Recognition of a bacterial toxin by a minibinder

The binder covered a mostly helical surface of a bacterial toxin, where aromatic and aliphatic side chains lay among acidic ones, with a short stretch of strand at one end.

Target sequence: MYKLSHLAVEDFTAIYEYTLLNFGVIQADKYTEHLESTLQLLSTSPLIGYECLEIASGIRRHDHQHHAIFYRKREQDILVIRILHQQMNHIKHFFEL

Starting binder, 81 residues: SQAYALYKAFRKARKRVVKKLAARPSRKNLRRIKKIARSFKRIARKYLGEDVDINVEGDGLEGFDVEKFMRILFANDDDDQ

The target's helices presented Phe12, Tyr16, Leu20, Leu21 and Val25 alongside Glu17, Asp29 and Glu36, and its strand supplied Tyr2, Lys3 and Leu4. The binder met this surface with its first two helices. Each step made one substitution in the reference, the best binder up to that point. All structures were predicted, and each effect on binding reflects a model's rating of the interface rather than a measurement.

Step 1. Leu6→Trp, in helix 1, left the modelled interaction about as strong as before and was not kept. Leucine had rested against target Phe12 and Glu36. Tryptophan retained both, reached target Leu4, Thr32, Leu35 and Leu39, and hydrogen-bonded to Tyr2. There was evidently room for the ring, but the wider contact brought no clear benefit.

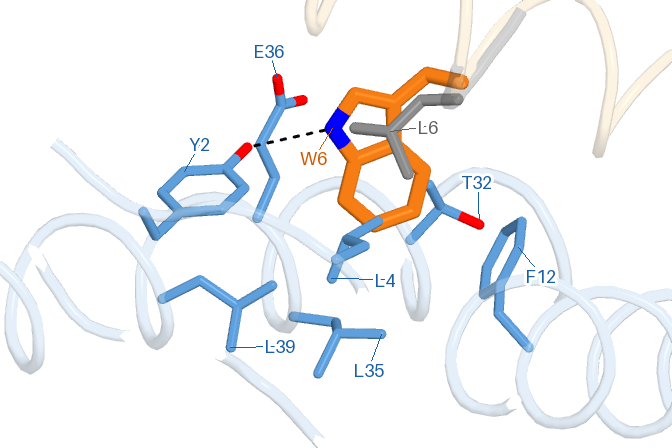
Leu6→Trp, with the old side chain gray, the new one orange, and target residues including Tyr2, Phe12 and Glu36 blue. Throughout, dashed lines are the polar contacts of just the one model drawn; the text follows the consensus of the predictions, so the two can differ.

Step 2. Arg14→Met, in helix 1, scored above the reference and replaced it. Arginine had formed a hydrogen bond to target Tyr16 and a salt bridge to Asp29. Methionine kept only the packing against Tyr16, and binder Leu6 lost contact with target Glu36. A flexible nonpolar chain may have suited the tyrosine ring better than a charged group that is costly to strip of water.

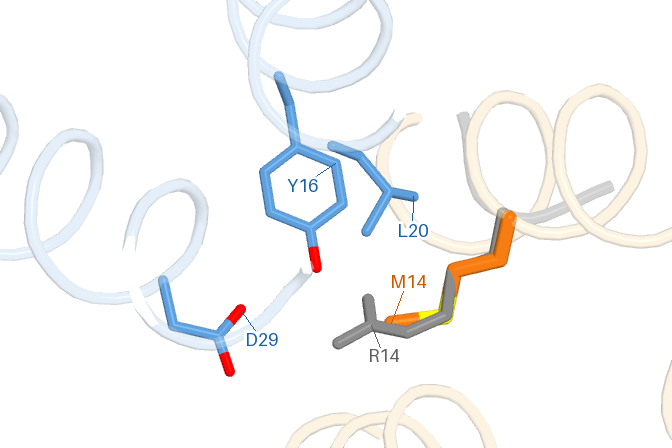
Arg14→Met beside target Tyr16, Leu20 and Asp29.

Step 3. With Arg32→Leu, in helix 2, the modelled interaction got weaker, so arginine stayed. It had donated a hydrogen bond to the backbone of target Leu21, whereas leucine found no lasting partner. New contacts elsewhere, with target Leu4 and Val25, apparently did not compensate for losing this polar anchor.

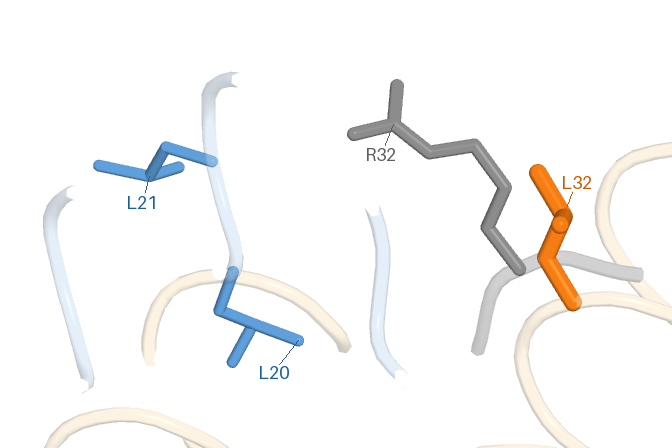
Arg32→Leu with target Leu20 and Leu21.

Step 4. Gln2→Glu, at the start of helix 1, made the modelled interaction much stronger and was carried forward. Glutamine had hydrogen-bonded to the backbone of target Tyr2. Glutamate lay against target Tyr2 and Lys3, formed a salt bridge with that lysine and accepted a backbone hydrogen bond from Leu4. Binder Leu6 also regained target Glu36. Since the two side chains are nearly the same size, charge pairing with the strand was the likely cause.

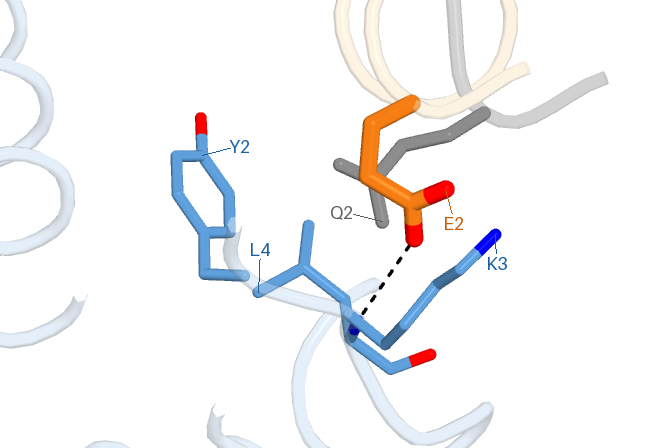
Gln2→Glu next to target Tyr2, Lys3 and Leu4.

Step 5. Lys35→Ile, in helix 2, scored below the reference and was dropped. Both side chains leaned on target Val25, so the contacts did not explain the loss.

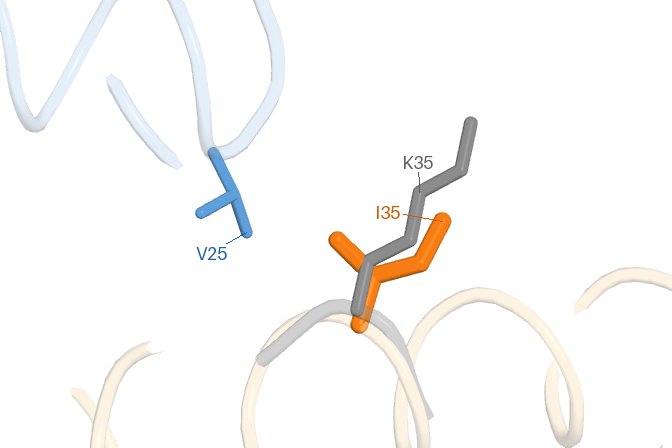
Lys35→Ile and target Val25.

Step 6. The modelled interaction became much weaker with Leu6→Val, and leucine remained. In the reference it reached from helix 1 to target Leu4, Phe12 and Glu36, while the shorter valine only grazed Tyr2, Leu4 and Phe12. Valine probably left this largely hydrophobic patch underfilled, a cost that new contacts elsewhere with target Leu21 and Tyr16 did not repay.

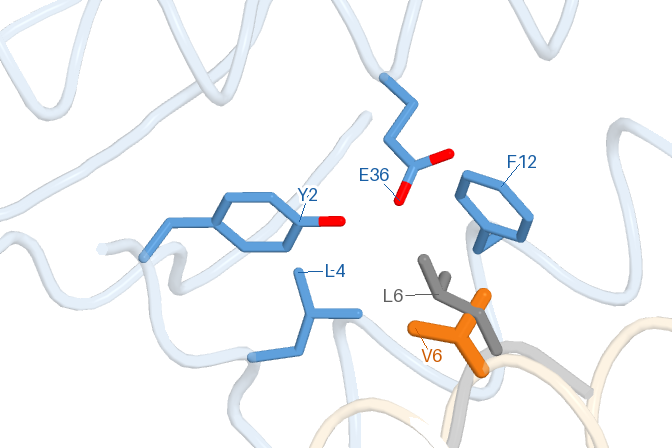
Leu6→Val among target Tyr2, Leu4, Phe12 and Glu36.

Step 7. Glu2→Trp, in helix 1, weakened the modelled interaction and was set aside. Tryptophan still touched target Tyr2 but gave up the salt bridge to Lys3 and the backbone hydrogen bond to Leu4. Aromatic bulk seemed a poor exchange for polar pairing along the strand.

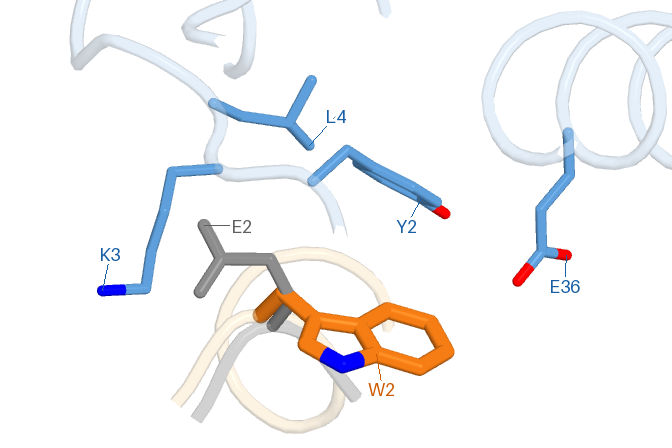
Glu2→Trp with target Tyr2, Lys3, Leu4 and Glu36.

Step 8. Ile43→Lys, in helix 2, strengthened the modelled interaction and joined Glu2 and Met14 in the reference. Isoleucine had scarcely reached target Tyr16. Lysine lay against that residue and formed a salt bridge with target Asp29, although binder Lys46 lost its bridge to target Glu36. A long hydrocarbon stem ending in a positive charge plausibly served both the ring and the acid.

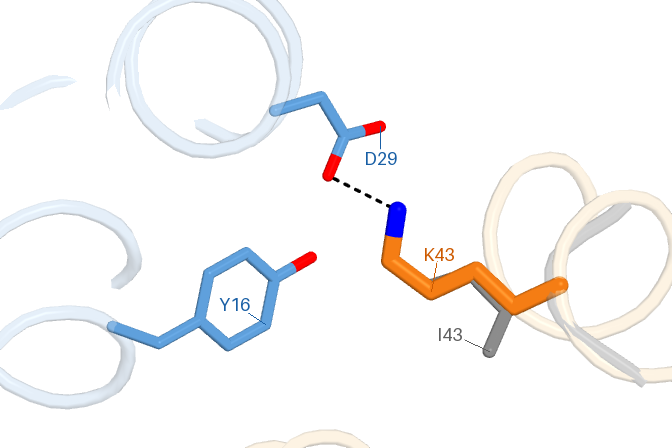
Ile43→Lys beside target Tyr16 and Asp29.

Step 9. Arg42→Asn, in helix 2, scored about level with the reference, which was retained. The salt bridge to target Asp29 disappeared, and asparagine made no persistent contact. With binder Lys43 also paired to that acid, the arginine may have been redundant.

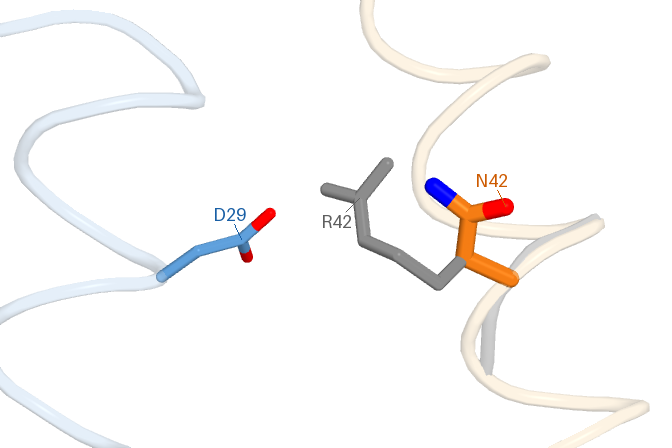
Arg42→Asn and target Asp29.

Step 10. Ser39→Thr, in helix 2, made little difference to the modelled interaction and was not adopted. Threonine preserved the hydrogen bond to target Asp29 and added contact with Val25, presumably too small an addition to matter.

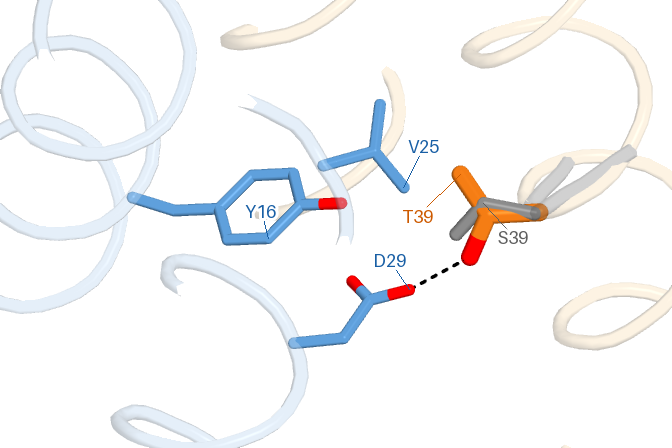
Ser39→Thr with target Tyr16, Val25 and Asp29.

Step 11. After Arg42→Met, the modelled interaction was essentially unchanged, and the reference stood. Like asparagine, methionine lost the bridge to target Asp29 without settling on another partner, supporting the inference that this ion pair was dispensable.

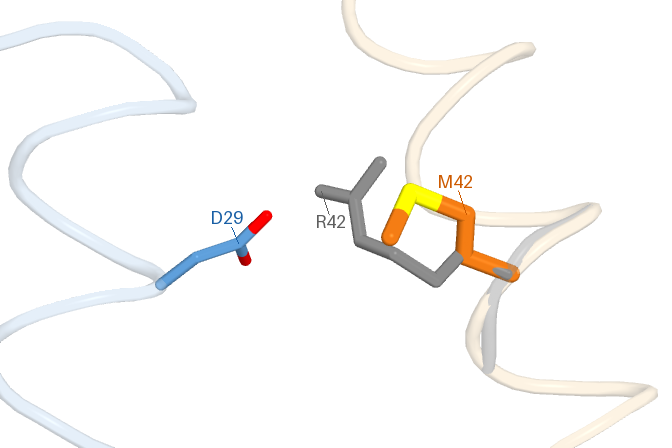
Arg42→Met and target Asp29.

Step 12. Ser39→Ala scored roughly even with the reference, so serine stayed. Lacking a hydroxyl, alanine lost the hydrogen bond to target Asp29 and merely brushed that residue, Tyr16 and Val25. The bond appeared to contribute little.

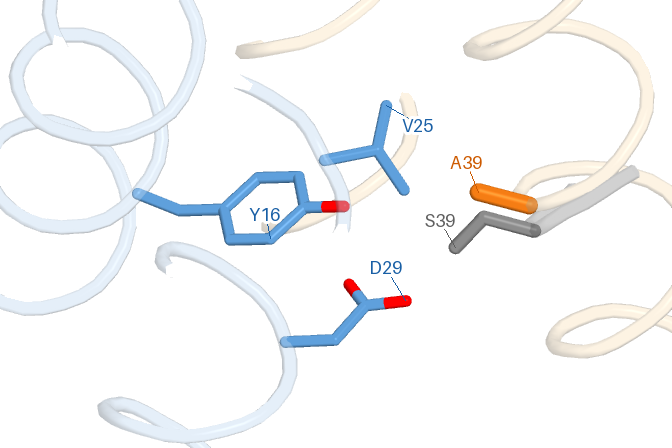
Ser39→Ala near target Tyr16, Val25 and Asp29.

Step 13. Arg16→Val, in helix 1, neither clearly strengthened nor weakened the modelled interaction and was not kept. Valine maintained contact with target Glu17 but could not form arginine's salt bridge. Ion pairs open to water often yield little net energy, which may have applied here.

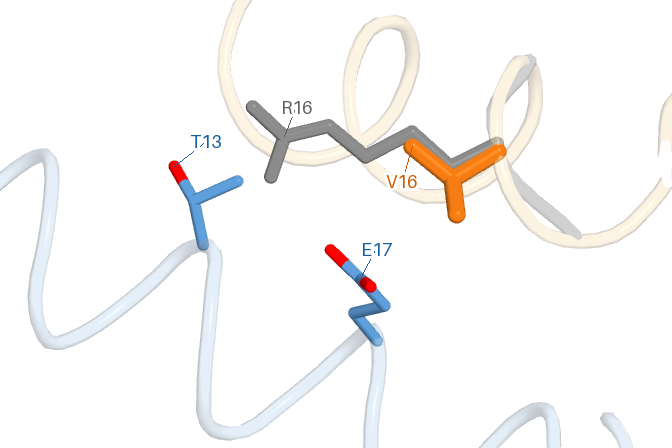
Arg16→Val with target Thr13 and Glu17.

Step 14. Arg16→Ala scored on a par with the reference and did not displace it. Even a methyl group still touched target Glu17, suggesting that neither arginine's length nor its charge was needed.

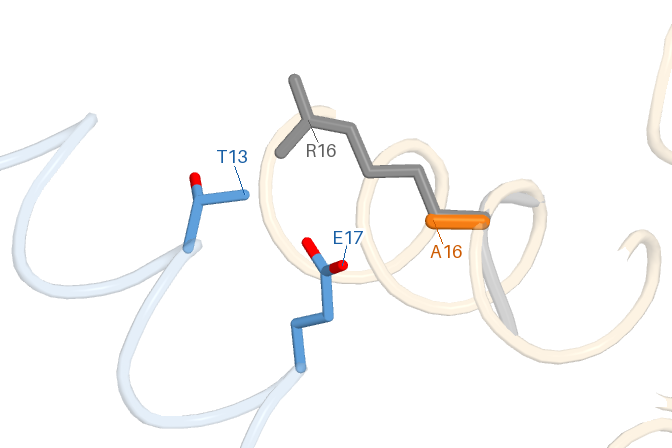
Arg16→Ala beside target Thr13 and Glu17.

Step 15. With Arg16→Met, the modelled interaction held about steady, and arginine was retained. Methionine also met target Glu17 without a salt bridge, and its longer nonpolar chain offered no evident advantage.

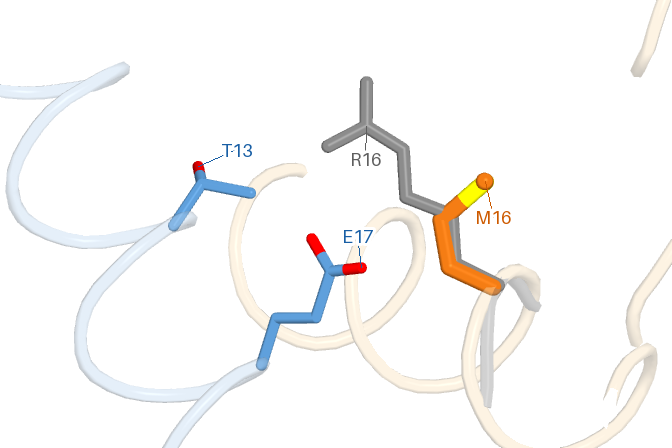
Arg16→Met near target Thr13 and Glu17.

Step 16. Ala13→Arg, in helix 1, scored far below the reference and was discarded. Alanine had sat against target Tyr16 and Glu17. Arginine lost the tyrosine while adding salt bridges to target Glu10 and Glu17, hydrogen bonds to Thr13 and the Glu10 backbone, and contact with Ala14. Elsewhere, binder Glu2 lost its hydrogen bond to target Leu4, and binder Leu6 and Phe10 parted from target Glu36 and Thr32, respectively. The large side chain probably disturbed the seating of the whole helix.

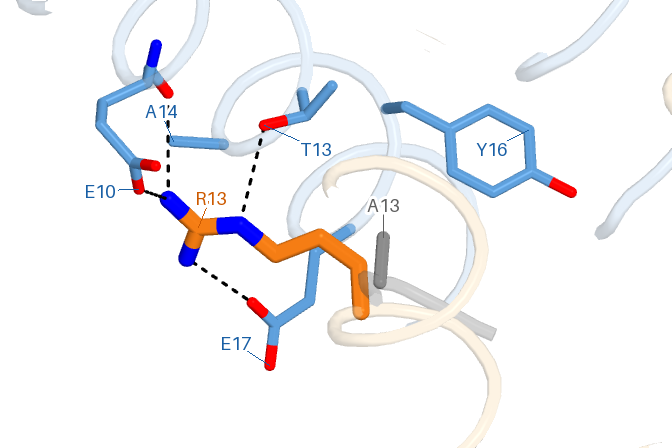
Ala13→Arg among target Glu10, Thr13, Ala14, Tyr16 and Glu17.

The best design was the reference from step 8, which carried Gln2→Glu, Arg14→Met and Ile43→Lys. It scored far above the starting binder, and its interface was predicted with confidence.

Final binder: SEAYALYKAFRKAMKRVVKKLAARPSRKNLRRIKKIARSFKRKARKYLGEDVDINVEGDGLEGFDVEKFMRILFANDDDDQ

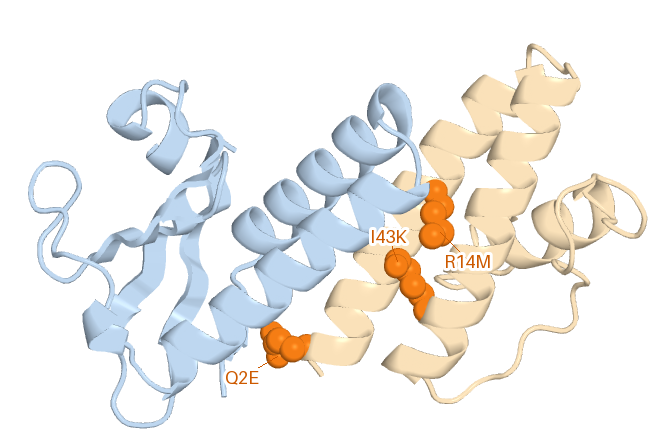
The final complex, with the target pale blue, the binder pale orange, and the substituted side chains Glu2, Met14 and Lys43 as orange spheres.

On binder helix 1, the predictions favored an acid at position 2 for target Lys3 and the strand backbone, a hydrophobic side chain of at least leucine's size at 6, a small one at 13, and methionine over arginine at 14, beside target Tyr16. Binder Phe10 and Val17 covered the target's aromatic residues and Leu20 and Leu21, respectively, but were never varied. On helix 2, the predictions favored arginine at 32 to reach the target backbone, lysine over isoleucine at 35, and lysine at 43 to span target Tyr16 and Asp29. Binder positions 16, 39 and 42 tolerated every replacement tried, even when a polar bond was lost. The changes predicted to cost most, and so the first to avoid, were shortening the side chain at 6 and crowding position 13 with arginine.